Engineer: The target is the heme-degrading monooxygenase HmoA from Actinomycetes, and the site is a helical patch on its surface.

Target sequence: MYVAMFWAKVRPEWQNEEYASIGMRMFERASSMPGFVALHKFDVPDGRELAIAYFETAEAMDAWYHDPEHRAVQVLGRQEILEDYTIEILEMTRSYTKSSSTFTHTDEEQRAADRVVGEARAS

Starting nanobody sequence: EVQLVESGGGLVQPGGSLRLSCAASGFTGNIRFTGWFRQAPGQEREFVALIVHRPDTTDYEDSAKGRFTISRDNAKNTVYLQMNSLKPEDTGVYFCAAFVFNRPVVKTSMYWGQGTQVTVSS

This is the structural model for those sequences.
Amino acid sequence: MYVAMFWAKVRPEWQNEEYASIGMRMFERASSMPGFVALHKFDVPDGRELAIAYFETAEAMDAWYHDPEHRAVQVLGRQEILEDYTIEILEMTRSYTKSSSTFTHTDEEQRAADRVVGEARAS
Amino acid sequence: EVQLVESGGGLVQPGGSLRLSCAASGFTGNIRFTGWFRQAPGQEREFVALIVHRPDTTDYEDSAKGRFTISRDNAKNTVYLQMNSLKPEDTGVYFCAAFVFNRPVVKTSMYWGQGTQVTVSS
């Protein structure tokens, strides 16, 4: 499981309905990509936005970042929309839920629980 | 509906030049950016160049920098890709794409042309 964390400071003049529309389009594109698992977006208390995207494999994540529409939005983001940004790429090594953490687990049981968490978050 | 028509493709020798055109018509919203993408046989479609409309800011993939120039003629609703010092690896179908912000129903959409063939070989 690969995770992209995108931290963004959106310029005040772009905190508008056009930006929201671009975001909705990007969610639609990402959710149609092979190997997409989930995408979550948060307002951070320091005024930034955080988007967390989950993909099954590194190849699926790379395909998303090379998607033509996403690539064009990245350029617009870098040049016009964003005051600043940080991208963090992570490999998920372990995942637990309340149901998986209430038991003593073998490595196989833990891997099965991790798969269930990934499936439950797919949208 | 937005229609994008590419033209200017052809056969050229290595080191030669071509100018691609992308004419846009039929749109009801604002084009925010226009891009050129290329696809070689058996390959994925690759980014080549992008122009953000107003203020006409450009970006290029690394191998295109210094050789290709994207520009816009607003009066003609046309975007150009000037390709100089062409190499065999530039061979492919070149697609124009436009990213449009629509009103009054707020929606962002991307439209693609049908493509124009560029072949660089001796």

How do the two meet?

Analyst: Every structure and outcome here comes from prediction, with nothing measured. Numbering is sequential along each chain, without an antibody scheme. The target offers a nonpolar patch of Ala72, Val73, Val75 and Leu76, covered by the binder's Phe33, Leu50, Val52 and Phe99. CDR3 also reaches target Glu17, Glu18, Ser21 and Ile22, while framework residues meet target Pro68 and Arg71.

Engineer: Taking that design as the baseline, what do the binder substitutions Asp59→Trp/Arg103→Val do?

Analyst: The calculation disfavors them. In the baseline, CDR2's Asp59 touches target Val75 and forms a salt bridge with Arg78, while CDR3's Arg103 pairs with target Glu17. Removing both charges may be the cost, but the candidate has no reliable pose to check.

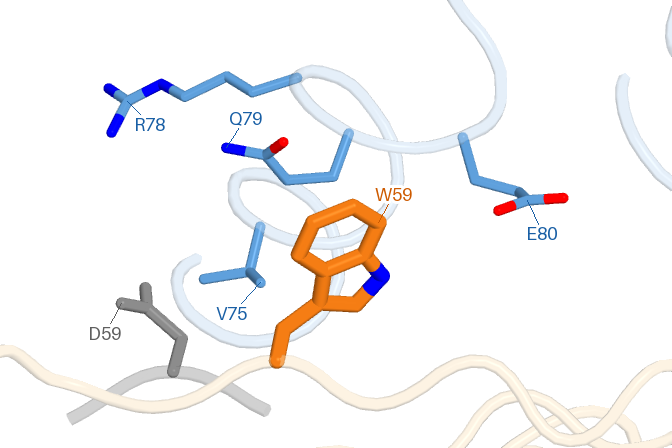
Asp59→Trp beside target Val75, Arg78, Gln79 and Glu80, with the old side chain gray, the new one orange and target residues blue. Throughout, dashed lines are the polar contacts of just the one model drawn; the text goes by what most predictions agree on, which may be fewer bonds.

Engineer: How about Phe33→Arg/Pro55→Asn?

Analyst: That candidate is strongly disfavored, and its placement is uncertain. Phe33 in CDR1 rests on target Ala72 and Leu76, whereas Pro55 in CDR2 only grazes target Glu80. A charge on the nonpolar patch is a plausible problem, though the two effects are not separated.

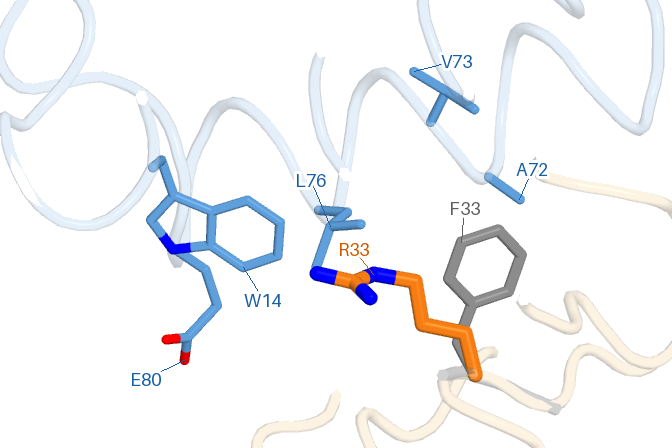
Phe33→Arg overlaid on the baseline pose, near target Ala72, Val73 and Leu76.

Engineer: What happens with Val52→Leu/Val106→Ala?

Analyst: The modelled interface improves greatly, and this becomes the baseline. In CDR2, Val52 reaches only target Leu76, while the longer leucine adds Gln79 and Glu80. In CDR3, Ala106 still touches target Glu17. Binder Phe33 gains target Val73, and binder Asp59 pairs with target Arg71, although the binder loses Arg103's salt bridge and Thr108's backbone hydrogen bond. Broader packing may outweigh those losses, but neither substitution can be credited alone.

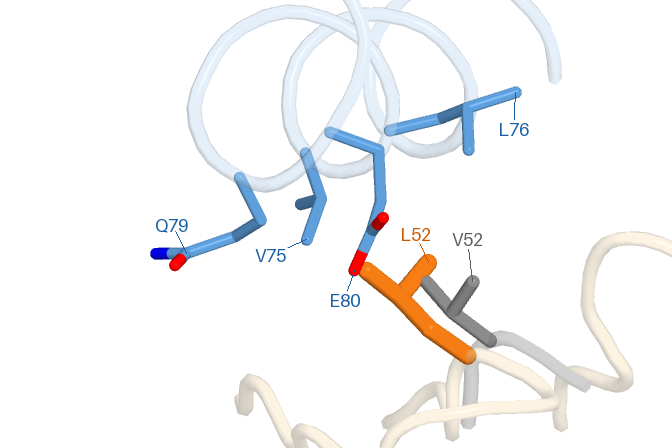
Val52→Leu with target Val75, Leu76, Gln79 and Glu80.

Engineer: And Phe101→Tyr/Thr108→Ser, both in CDR3?

Analyst: The pair is favored and carried forward. The ring at binder position 101 shifts its contacts from target Glu17 and Glu18 to Glu18 and Ser21. Ser108, like threonine, hydrogen-bonds to target Ser21 and lies against Ser21 and Ile22. Tyrosine's hydroxyl may suit these polar surroundings, but the contacts do not clearly explain the gain.

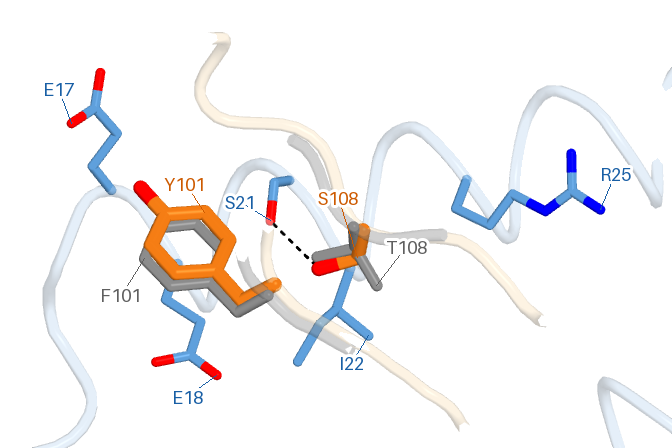
Phe101→Tyr/Thr108→Ser with target Glu17, Glu18, Ser21 and Ile22.

Engineer: What does Thr57→Ser/Ser108→Thr give?

Analyst: The modelled interface deteriorates, so the baseline stays. In CDR2, Ser57 trades packing against target Gln79 for a hydrogen bond to it. Thr108 bonds to the backbone of target Ser21, and binder Tyr101 loses its contact with that serine. Binder Arg32 also stops packing against target Glu18. The new hydrogen bond may not repay the lost packing.

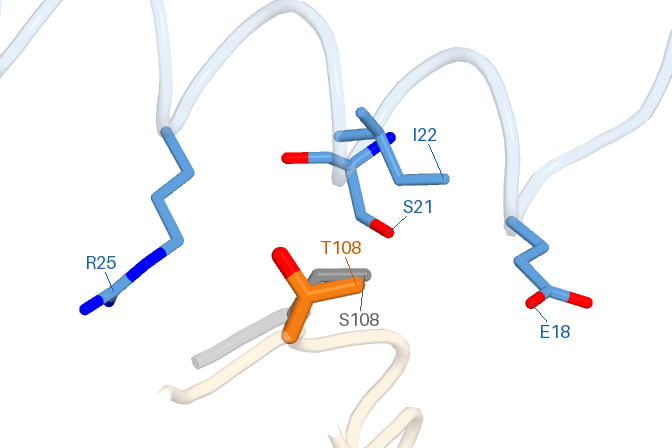
Ser108→Thr among target Glu18, Ser21, Ile22 and Arg25.

Engineer: How does Arg32→Asn/Tyr101→Arg fare?

Analyst: It is heavily disfavored, with no dependable pose. Baseline Arg32, in CDR1, touches target Trp14 and forms a salt bridge with Glu18, while binder Tyr101 covers target Glu18 and Ser21. Arginine might seem suited to this acidic area, but losing the existing salt bridge and the ring together may cost more than it offers.

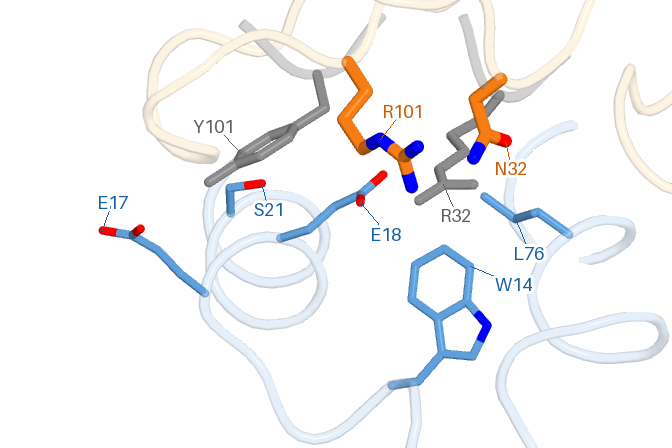
Arg32→Asn/Tyr101→Arg overlaid on the baseline pose, near target Trp14, Glu17, Glu18 and Ser21.

Engineer: What about Pro55→Ile alone?

Analyst: The calculation favors it, and it joins the baseline. Where proline hardly reaches target Glu80, isoleucine packs against it. Neighboring binder Arg54 gains both packing and a salt bridge with that glutamate, and framework Phe47 picks up target Ala72. Replacing the rigid proline may let CDR2 settle closer to the helix.

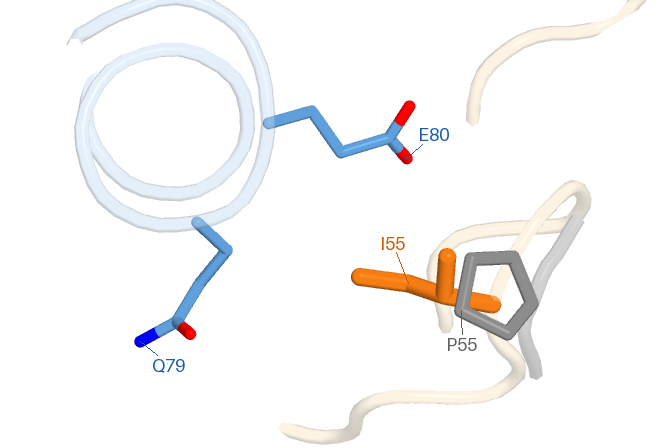
Pro55→Ile beside target Gln79 and Glu80.

Engineer: And Ser108→Thr by itself?

Analyst: The modelled interface is essentially unchanged, so serine stays. Both residues hydrogen-bond to target Ser21 and contact Ser21 and Ile22. Binder Phe99 gains target Arg25 as binder Tyr101 loses target Ser21. This suggests Thr57→Ser was the liability in the earlier pair, although the baseline has since changed.

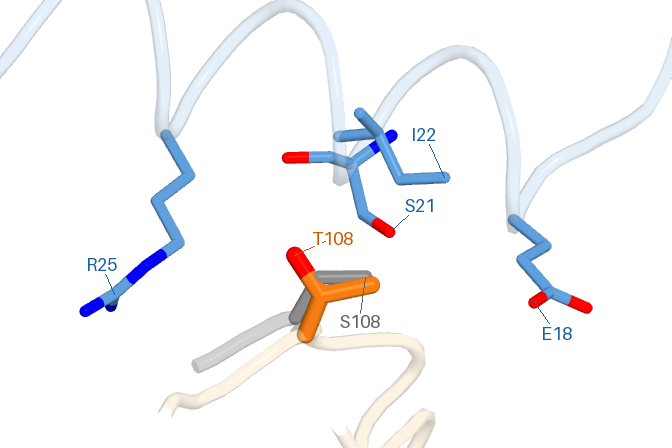
Ser108→Thr with target Glu18, Ser21, Ile22 and Arg25.

Engineer: What comes of Phe33→Tyr/Tyr101→Lys?

Analyst: The calculation strongly disfavors it and cannot place it with confidence. Binder Phe33 sits on target Ala72, Val73 and Leu76, where an added hydroxyl might be buried without a partner. Lysine meanwhile removes the binder's ring beside target Glu18 and Ser21. Either or both could be responsible.

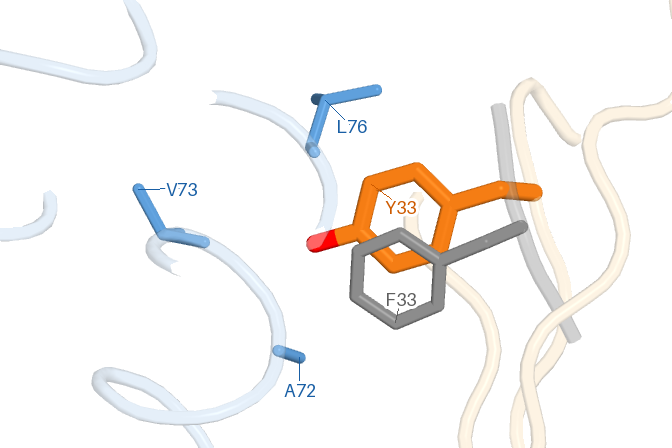
Phe33→Tyr with target Ala72, Val73 and Leu76.

Engineer: How about Leu50→Lys in CDR2?

Analyst: The modelled interface deteriorates sharply, leaving no trustworthy pose. Leucine covers target Ala72 and Val75, whose side chains cannot compensate a buried charge. Since this substitution comes alone, it is good evidence that the predictions prefer a nonpolar residue here.

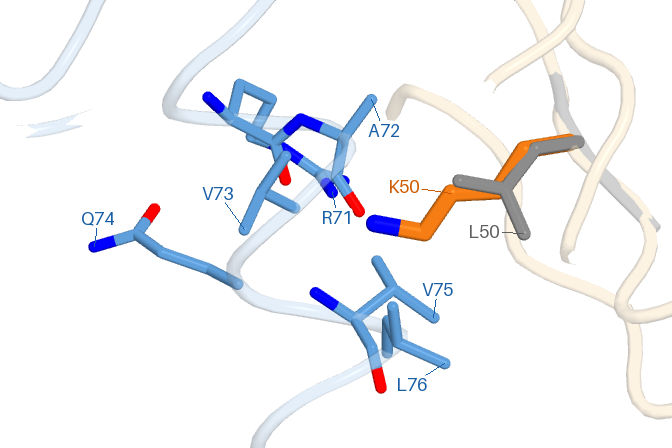
Leu50→Lys overlaid on the baseline pose, along target Arg71 through Leu76.

Engineer: What does Arg54→Lys/Ser108→Gly do?

Analyst: It is disfavored by a wide margin. Lys54 still touches target Glu80 but makes no salt bridge, and binder Ile55 loses its contact there. Gly108 hydrogen-bonds to target Ser21 through the backbone but gives up packing against Ser21 and Ile22. Both loops seem to loosen, and keeping the positive charge does not preserve the ion pair in this candidate.

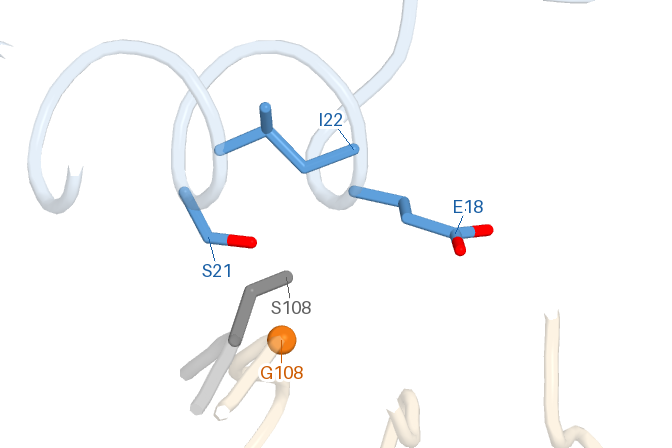
Ser108→Gly beside target Glu18, Ser21 and Ile22.

Engineer: And Met110→Gln in CDR3?

Analyst: That substitution is strongly disfavored on its own. Methionine lies against target Glu69, while the glutamine candidate has no well-defined pose. The two side chains are similar in length, so methionine's nonpolar character probably matters. Even a glutamate offers methylene groups to pack against.

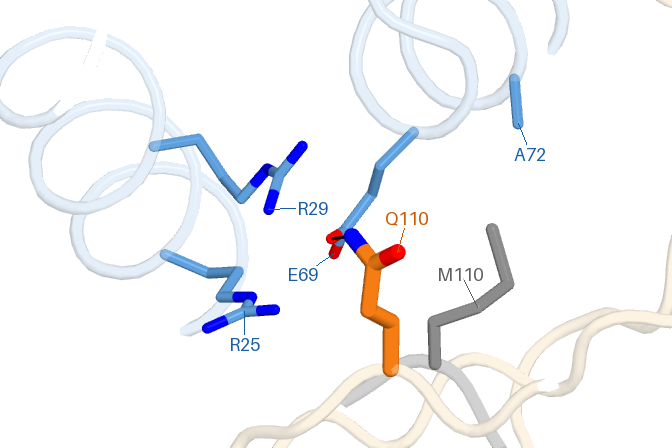
Met110→Gln with target Arg25, Arg29, Glu69 and Ala72.

Engineer: Where does Leu52→Arg/Lys107→Tyr land?

Analyst: Far below the baseline in the calculation, with its position on the target unresolved. Binder Leu52 spans target Leu76, Gln79 and Glu80, whereas CDR3's Lys107 only brushes target Ser21. Losing the leucine's packing seems the likelier cause, despite the nearby acid, but tyrosine may contribute.

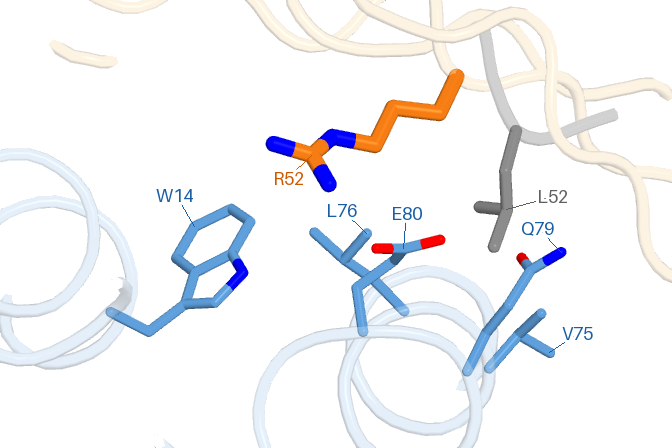
Leu52→Arg near target Val75, Leu76, Gln79 and Glu80.

Engineer: What about Leu50→Phe/Ala106→Lys?

Analyst: The modelled interface deteriorates. Phe50 adds target Arg71 to leucine's contacts, and Lys106 gains a salt bridge with target Glu17. However, binder Phe33, Phe47 and Leu52 lose target Leu76, Ala72 and Glu80, respectively. The added bulk may shift the binder enough that the new contacts cost it central packing.

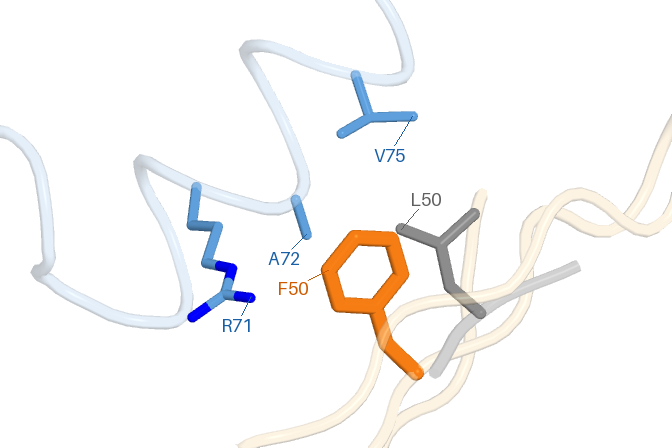
Leu50→Phe with target Arg71, Ala72 and Val75.

Engineer: How does Arg32→Tyr compare?

Analyst: It comes out about level and is not kept. Arginine pairs with target Glu18 and touches Leu76, while tyrosine lies against Trp14, Glu18, Ile22 and Leu76. Binder Arg54 now forms a salt bridge with target Glu18, but it and Leu52 stop packing against target Glu80. The gains and losses appear to cancel.

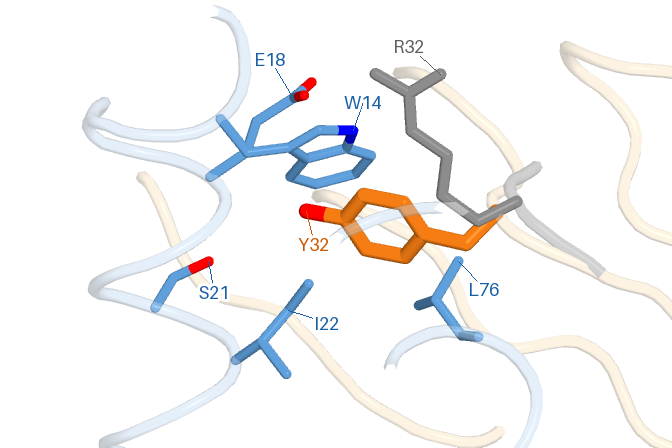
Arg32→Tyr among target Trp14, Glu18, Ile22 and Leu76.

Engineer: And Phe33→Leu/Thr57→Leu?

Analyst: The calculation shows no real preference, so the baseline stands. Leu33 keeps target Ala72 and Leu76 but misses Val73, and Leu57 meets target Gln79 as threonine does. Binder Leu52 loses target Gln79 and Glu80, while binder Phe99 and Trp112 gain target Glu69 and Pro68, respectively. In this pairing, a nonpolar residue seems adequate at binder position 33 without a ring.

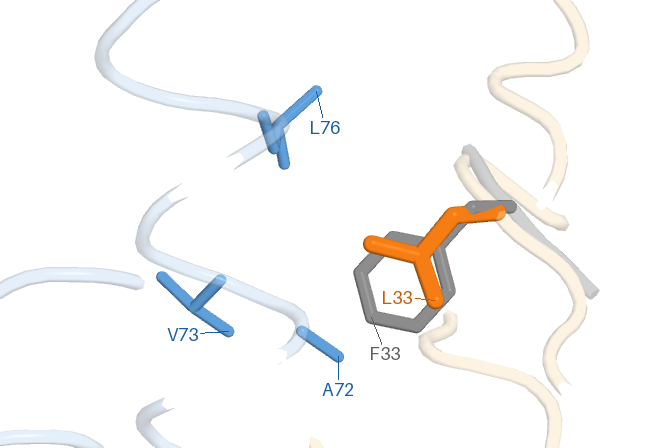
Phe33→Leu with target Ala72, Val73 and Leu76.

Engineer: Which design is best overall?

Analyst: The one carrying Val52→Leu/Pro55→Ile/Phe101→Tyr/Val106→Ala/Thr108→Ser. It is strongly favored over the start, and its interface is predicted with confidence.

Its sequence: EVQLVESGGGLVQPGGSLRLSCAASGFTGNIRFTGWFRQAPGQEREFVALILHRIDTTDYEDSAKGRFTISRDNAKNTVYLQMNSLKPEDTGVYFCAAFVYNRPVAKSSMYWGQGTQVTVSS

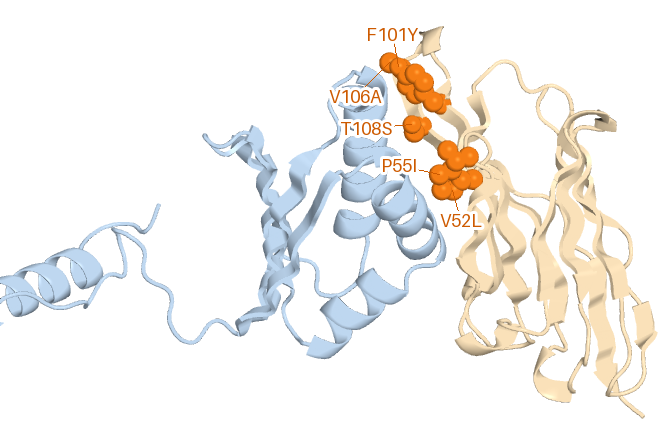
The whole final complex, with the target pale blue, the binder pale orange and side chains that differ from the start as orange spheres.

Engineer: So what does this target want from a binder?

Analyst: The predictions favor nonpolar cover over target Ala72, Val73, Val75 and Leu76, supplied by binder Phe33, Leu50, Leu52 and Phe99, with Met110 against target Glu69. At the edge, they favor binder Ile55 and Arg54 meeting target Glu80. Near target Ser21, they prefer an aromatic ring at binder position 101 and a small hydroxyl side chain at 108. Binder Asp59 and Glu61 pair with target Arg71, and binder position 32 accepts arginine or tyrosine beside target Glu18.

They disfavor charge at binder position 50 and polar glutamine at 110. Candidates with positive charges at 33, 52 or 101, or glycine at 108, also fare poorly, though always alongside another substitution. Extra salt bridges or hydrogen bonds appear to be a poor trade when they come at the expense of existing packing.